A tyrosine stands out among the helical residues that make up most of the binding site on this target, isopentenyl-diphosphate delta-isomerase from Bacteroidota. An 80-residue minibinder meets the site with its strands and one helix. Every complex described here is modelled, and every binding outcome is predicted from those models rather than measured.

Target sequence: MMDSVILVDENDNAIGIMEKMEAHEKGQLHRAFSVIVFNSQGEMLIQKRAATKYHSGGLWTNACCSHPTPKEEIELTVRKRLRYEMGIELSPQFVYKFVYQTNLDQNLIEHEVDYVFRGIYDGEPVVNVEEVEAWKFISMADLANEMAANPDQYTYWFKLMVNHPEFQYLVCNQ

Starting binder: DFIFIAFINKGKLQVFLFADDDDDDDKKLKIKMTADVSDVDDVDETLEEVEKKISGLSEEQQENIRLSFKLIKERLKENQ

Here is the predicted structure of the unmutated complex.
């Protein structure tokens, strides 16, 4: 079965489905999700995407990202994807969404309503090496410094996510 | 690139702002600030210092920074 994404209008109303690569080739607005995971010490779990990923391979990003499927509640897809990529069993909670558009490489455009989910996990992930090259927990201060020093080593959406005012609200709980 | 992260951790407000846009080295801005905070007045003092340094950013970027500080104050109030 071809991977499909949920197309939406400007108000995030579902208006159809499209094969994933076609949506990215055409820059069609579709739903995505991102999971952020903190440990109890307030450090963020980040992953380095496997070099073989269809875009943004080798870049650091949040705990996992993917697309909701048409036949499944987004929360279930989120839980399954987090387990698949990071070996983590959680039911992360939706916290905010944002819209972005960017050119990823010569042929692909991301145009997404990105649903951000948050969870807490104090264990070590067990990563799927086909998807994830490396992982670490990083303090927010170290993340800020490393992004500033090497911004091209981080995914576009992750930089937007951490710059978002709702993210600042979320992490400002200590 | 534009990186702005601000958060309170263990009673300290940390602010990181780096702007290095469009290969124009004349517009590099680096702010790293840490302040002890116990109430919203301390957050406002930090914002006042940031305001002195960000007039060169776009209006949208400045508005996002102000909104972030507003939300940080709301979060601090919720925890008091």
């Amino acid at each position: 079965m071809m991977d499909s994404v949920i197309l939406v209008d400007e108000n995030d109303n579902a208006i159809g489905i499209m094969e994933k690569m076609e949506a990215h080739e055409k820059g069609q607005l579709h739903r995505a999700f991102s999971v952020i995971v903190f440990n109890s010490q307030g450090e963020m779990l980040i992953q380095k995407r496997a070099a073989t990923k269809y875009h943004s391979g080798g870049l650091w990003t949040n705990a996992c990202c993917s697309h909701p499927t048409p036949k499944e509640e987004i929360e279930l897809t989120v839980r399954k994807r987090l387990r698949y990529e990071m070996g983590i069993e959680l039911s992360p909670q939706f916290v905010y969404k944002f819209v972005y558009q960017t050119n990823l490489d010569q042929n692909l455009i991301e145009h997404e309503v990105d649903y951000v989910f948050r969870g807490i996990y104090d264990g070590e992930p067990v990563v799927n090496v086909e998807e994830v090259e490396a992982w670490k927990f990083i303090s927010m201060a170290d993340l800020a410094n490393e992004m500033a020093a090497n911004p091209d080593q981080y995914t576009y959406w992750f930089k937007l996510m951490v710059n978002h005012p709702e993210f600042q609200y979320l992490v400002c709980n200590q | 690139d534009f990186i702005f992260i601000a958060f309170i951790n263990k009673g300290k407000l940390q602010v990181f702002l780096f702007a290095d846009d469009d290969d124009d080295d004349d517009k590099k801005l680096k702010i790293k600030m840490t302040a002890d905070v116990s109430d919203v007045d301390d957050v406002d003092e930090t914002l006042e210092e940031v305001e002195k340094k960000i007039s060169g950013l776009s209006e949208e970027q400045q508005e996002n920074i102000r909104l972030s500080f507003k939300l940080i104050k709301e979060r601090l109030k919720e925890n008091q």

At the start, binder strand 1 forms backbone hydrogen bonds with target N163 and Q168, strand 2 covers A141, A144 and A148, and helix 2 lies along P165 and that tyrosine, Y169. Residues numbered above 80 belong to the target, as does Q41; all others are the binder's. Each step mutates the running best and is compared with it.

## Step 1: F18Y+K77E

Problem: F18Y adds a hydroxyl on strand 2, and K77E reverses a charge on helix 2. How does the pair fare?

Solution: It is predicted to be neutral, and the starting design stays. Tyrosine keeps the aromatic ring against target A148, while neither lysine nor glutamate at 77 makes lasting contact with the target.

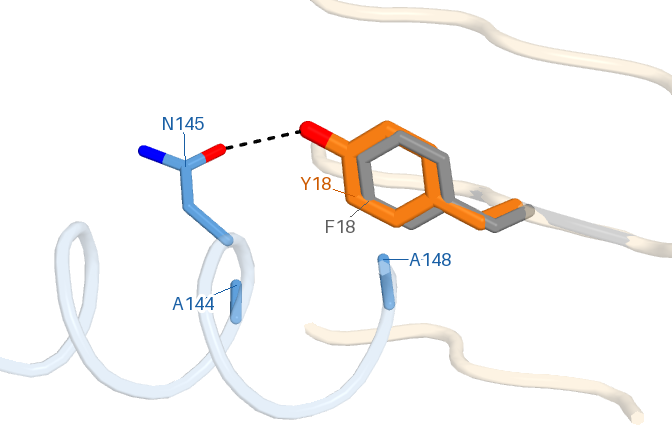
F18Y beside A144, N145 and A148, with the old side chain gray, the new one orange and target residues blue. Throughout, dashed lines are the polar contacts of just the one model drawn; the description keeps to bonds found in a majority of the models.

## Step 2: I3L+F7Y+D20I

Problem: What follows from I3L+F7Y on strand 1, together with D20I on strand 2?

Solution: The variant comes out behind in the prediction and is dropped. Leucine at 3 keeps target M147 but trades K159 for A144. Y7 touches M140 and V171 as phenylalanine did, and position 20 stays off the interface. These contacts single out no cause.

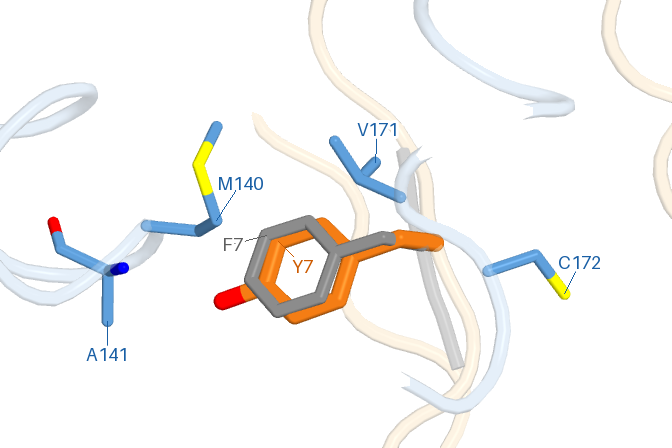
F7Y near target M140 and V171.

## Step 3: F4M+F18Y+K32R

Problem: F4M+F18Y+K32R changes a residue on each of strands 1, 2 and 3. What is the effect?

Solution: The set is predicted to impair binding and is not kept. M4 preserves the backbone hydrogen bonds and leans on target Q168, while Y18 adds A144 and a hydrogen bond to N145. However, R32 gives up lysine's bond to N145, and I3 leaves K159. Since F18Y was tolerated in step 1, the other mutations are likelier causes.

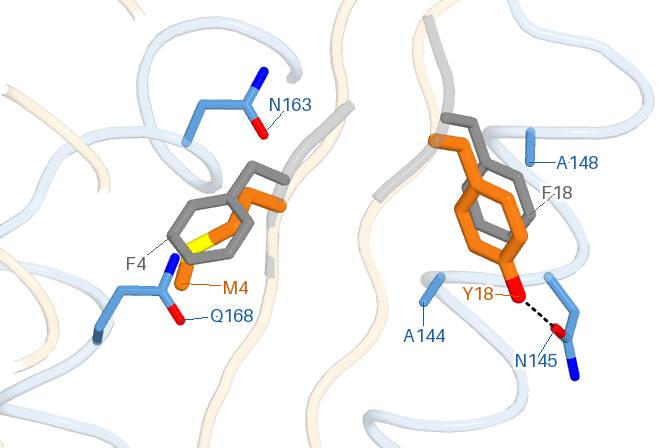
F4M+F18Y with target N145, A148, N163 and Q168.

## Step 4: N9Y+G11L+F16L

Problem: What happens with N9Y on strand 1, G11L in a loop and F16L on strand 2?

Solution: This variant is less likely to bind, by the model, and is discarded. Y9 gains a hydrogen bond to the backbone of target Q41, but E78 no longer rests against Y169, and R75 approaches the like-charged R118. L16 still meets A141 and A144, perhaps covering them less fully than a ring. L11 makes no stable target contact, though replacing glycine may strain the loop.

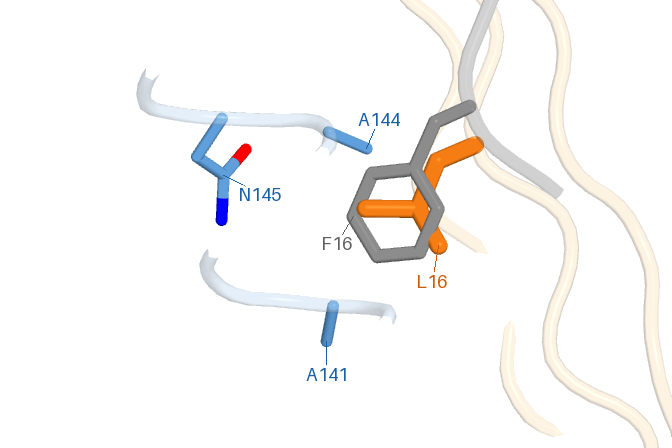
F16L facing target A141, A144 and N145.

## Step 5: F7Y+E60D+R75A

Problem: F7Y returns on strand 1, now with E60D+R75A shortening two side chains on helix 2. How does this compare?

Solution: It comes out ahead in the prediction and becomes the running best. Y7 retains target M140 and V171, and position 60 stays clear of the target. A75 keeps Y169 but releases C172, whose backbone now hydrogen-bonds to N79; F2 gains contact with N163, and I72 with Q168. Removing the long, charged arginine may let the helix settle closer, although no mutation is tested alone.

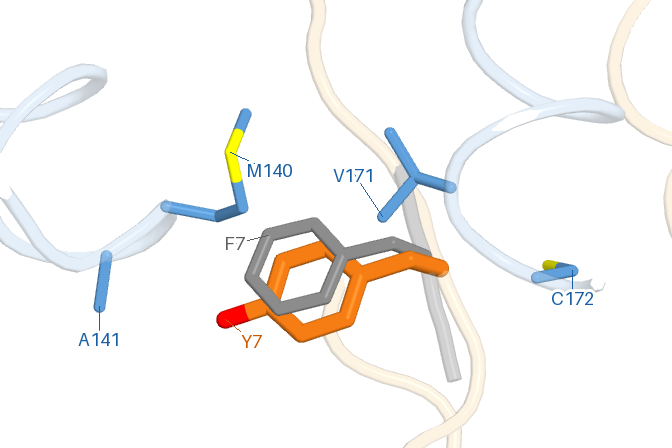
F7Y alongside target M140, V171 and C172.

## Step 6: D1M+E74K

Problem: D1M+E74K replaces acidic residues at the start of strand 1 and on helix 2. Where does that leave the design?

Solution: The pair is expected to enhance affinity, and both mutations carry forward. D1 had by now only a glancing contact with target P151, whereas M1 lies against both A148 and P151, a nonpolar patch suited to methionine. K74 rests on Y169, which glutamate hardly reached, plausibly using its longer hydrocarbon stem. The gain comes even though I3 leaves K159, I5 leaves M140 and N79 loses its bond to C172.

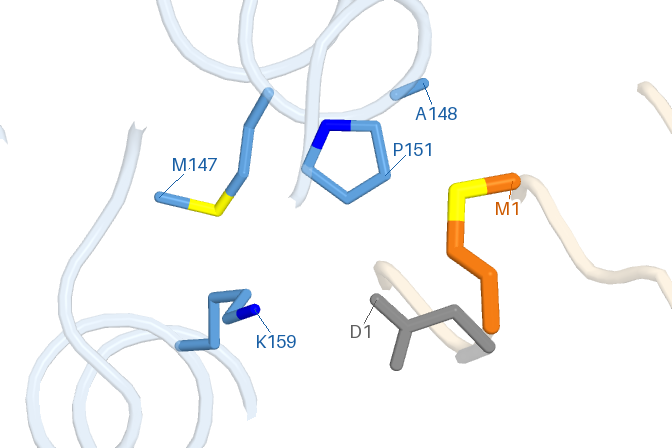
D1M near target A148, P151 and K159.

## Step 7: I5L+N9K

Problem: Both mutations in I5L+N9K lie on strand 1. What do they do?

Solution: They are predicted to improve binding, giving a new running best. Isoleucine at 5 touched target L143, A144 and V162; leucine touches M140, A144 and F167, so its different branching may suit this hydrophobic patch. K9 hydrogen-bonds to the Q41 backbone, where asparagine made no lasting contact. I3 regains K159, and N79 its bond to C172. Either mutation could account for the gain.

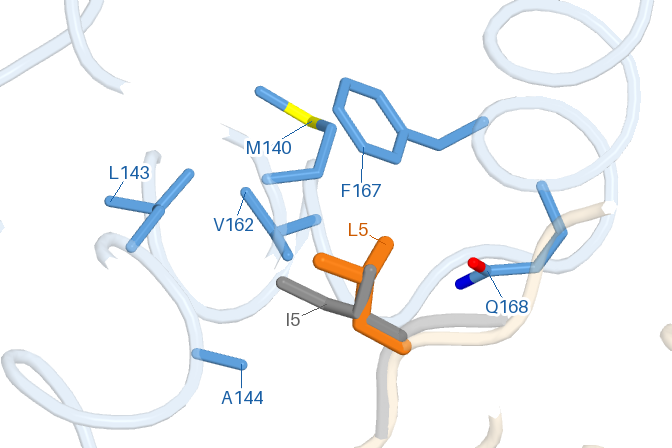
I5L among target M140, A144, V162 and F167.

## Step 8: I3H+I72F

Problem: I3H+I72F puts rings on strand 1 and helix 2. Does the prediction shift?

Solution: It is essentially unchanged, so the running best stands. H3 exchanges target M147 for a hydrogen bond to N163, and F72 keeps isoleucine's partners, Q168 and C172. D20 gains a salt bridge with K159, but M1 leaves A148 and P151, and F2 loses its backbone bond to N163. Gains and losses appear to cancel.

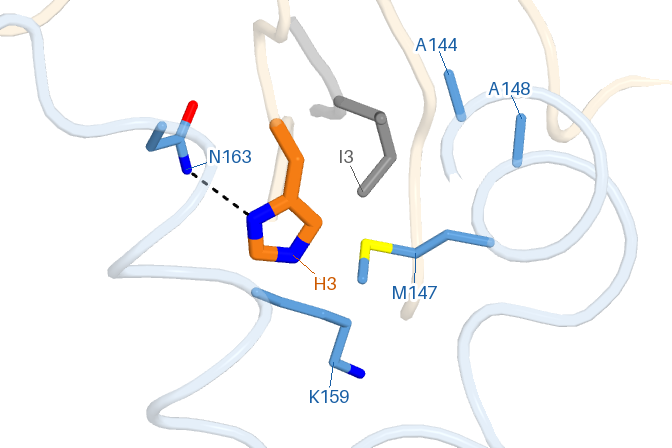
I3H beside target M147, K159 and N163.

## Step 9: I3L+L76F

Problem: How does I3L on strand 1 fare when paired with L76F on helix 2?

Solution: The combination is predicted to be neutral and is not adopted. L3 holds target M147 while turning from K159 toward A144 and A148. Position 76 remains outside the interface, and I8 loses C172. Position 3 seems to accept some variety.

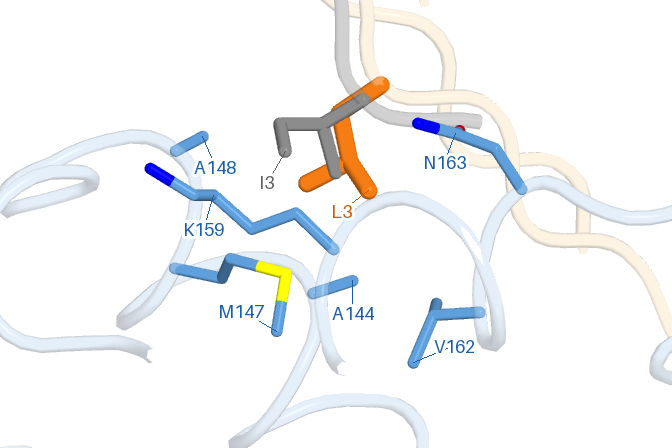
I3L with target A144, M147, A148 and K159.

## Step 10: I3L+F18V+N64M

Problem: What if I3L is joined by F18V on strand 2 and N64M on helix 2?

Solution: The trio is expected to reduce affinity and is set aside. L3 sits as in step 9. F18 covered target A144 and A148, but valine only grazes A148, and L5 also loses A144. M64 touches N163 and P165 without asparagine's hydrogen bond to the N163 backbone. The missing ring is a plausible cause, since small alanines leave room that a large side chain can fill.

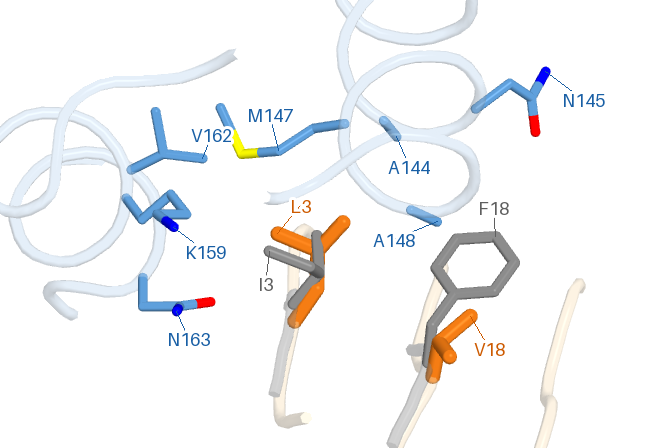
I3L+F18V opposite target A144, M147 and A148.

## Step 11: F2T+E78T

Problem: F2T+E78T places threonine on both strand 1 and helix 2. What is the result?

Solution: The variant falls far behind in the prediction and is dropped. T2 keeps the backbone bond to target N163 but loses the ring's contact with it. E78 both lay against Y169 and hydrogen-bonded to it, whereas the shorter threonine only brushes Y169 and N173. Both losses may contribute.

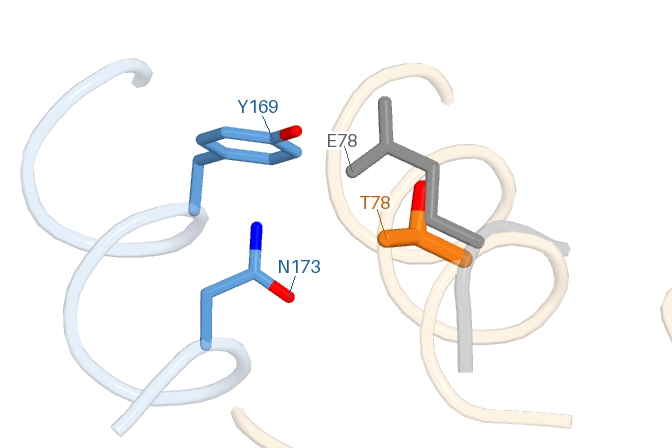
E78T near target Y169 and N173.

## Step 12: L5E+F16L+A75Y

Problem: How does the binder respond to L5E on strand 1, F16L on strand 2 and A75Y on helix 2?

Solution: It is much less likely to bind, by the model, and the mutations are discarded. The variant cannot be placed reliably on the target, so its contacts are unknown. Glutamate would bring charge into L5's hydrophobic site at M140, A144 and F167, a likely penalty. Tyrosine at 75 might also crowd Y169, and L16 removes the ring over A141 and A144.

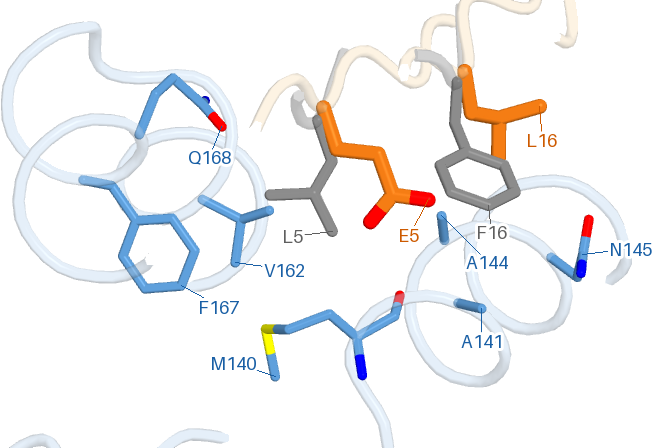
L5E+F16L laid onto the earlier design's pose, near target M140, A141, A144 and F167.

## Step 13: K30Q+N64L+K74E

Problem: What comes of K30Q on strand 3 with N64L+K74E on helix 2?

Solution: The set is predicted to be deleterious and is not retained. Position 30 stays away from the target. L64 keeps P165 but cannot supply asparagine's hydrogen bond to N163. Restoring glutamate at 74 nearly removes the Y169 contact, consistent with lysine having helped in step 6.

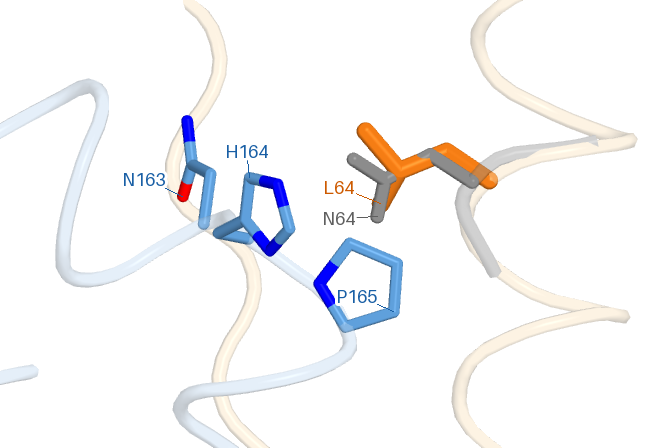
N64L next to target N163, H164 and P165.

## Step 14: N64M+L67Q

Problem: N64M+L67Q alters neighboring turns of helix 2. Does it matter?

Solution: Predicted binding stays about level, and the running best remains. Both new side chains touch target P165, and M64 contacts N163 without the hydrogen bond. F4 also loses its backbone bond to Q168. The bond from N64 thus looks dispensable, pointing toward F18V and K74E as likelier causes in steps 10 and 13.

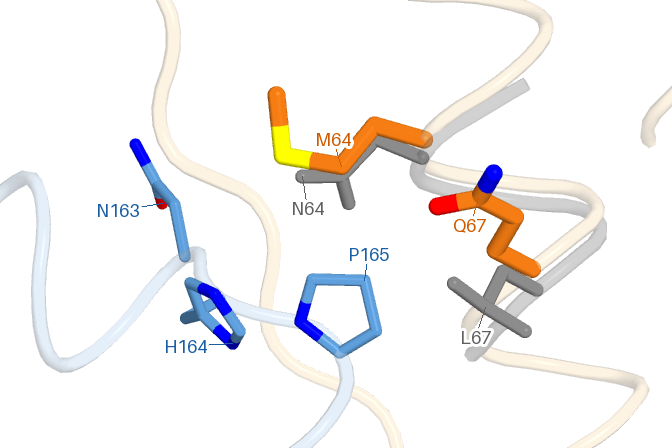
N64M+L67Q around target N163 and P165.

## Step 15: Y7L+F16I+F18I

Problem: Y7L+F16I+F18I swaps aromatic side chains for aliphatic ones on strands 1 and 2. How does it fare?

Solution: The swap is expected to reduce affinity sharply and is not kept. L7 still meets target M140 and V171, and I16 meets A141 and A144, while I18 keeps A148 but loses A144. So modest a change in partners does not explain so large a drop, though smaller side chains may cover the same surface less completely.

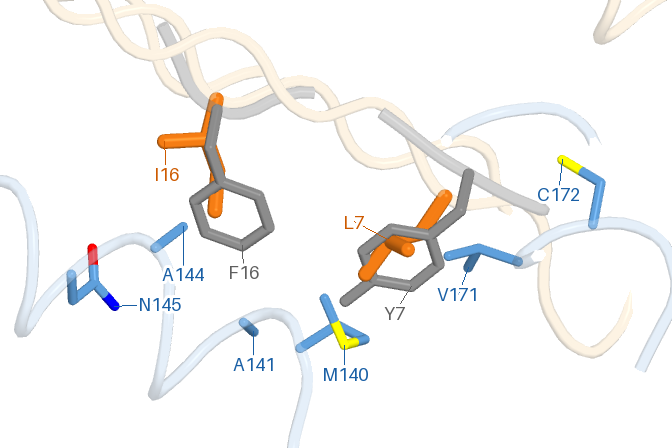
Y7L+F16I against target M140, A141, A144 and V171.

## The final design

The overall best is the design from step 7, carrying D1M+I5L+F7Y+N9K+E60D+E74K+R75A. It comes out far ahead of the start in the prediction, with a confidently modelled interface.

Final binder: MFIFLAYIKKGKLQVFLFADDDDDDDKKLKIKMTADVSDVDDVDETLEEVEKKISGLSEDQQENIRLSFKLIKKALKENQ

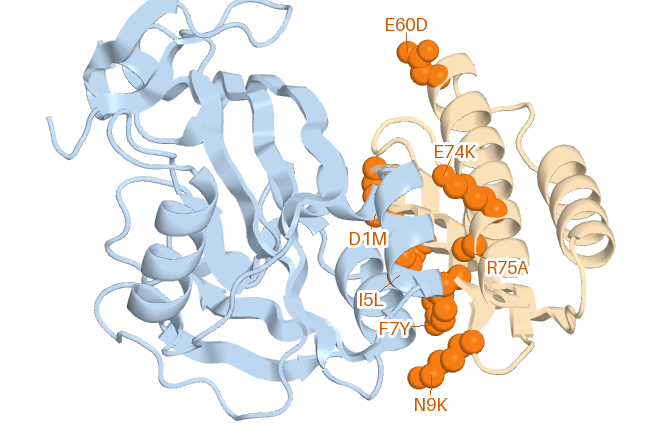
The whole final complex, with the target pale blue, the binder pale orange and side chains that differ from the start as orange spheres.

## What this target wants

The predictions favor a binder strand whose backbone, at positions 2, 4 and 6, hydrogen-bonds to target N163 and Q168. Around it they favor methionine at 1 over A148 and P151, phenylalanine at 2 against N163, leucine at 5 toward M140, A144 and F167, and lysine at 9 reaching Q41. Aromatic rings are preferred at 7, against M140 and V171, and at 16 and 18, over the target's alanines.

Around Y169, the favored arrangement is lysine at 74, small alanine at 75 and a hydrogen-bonding glutamate at 78. Positions 3, 64, 67 and 72 appear more flexible.

Because mutations were tested in groups, individual preferences remain inferences. The predictions argue against charge at 5, smaller side chains in place of the rings at 2, 7, 16 and 18, bulk at 75, and any shortening of 74 or 78 that gives up Y169.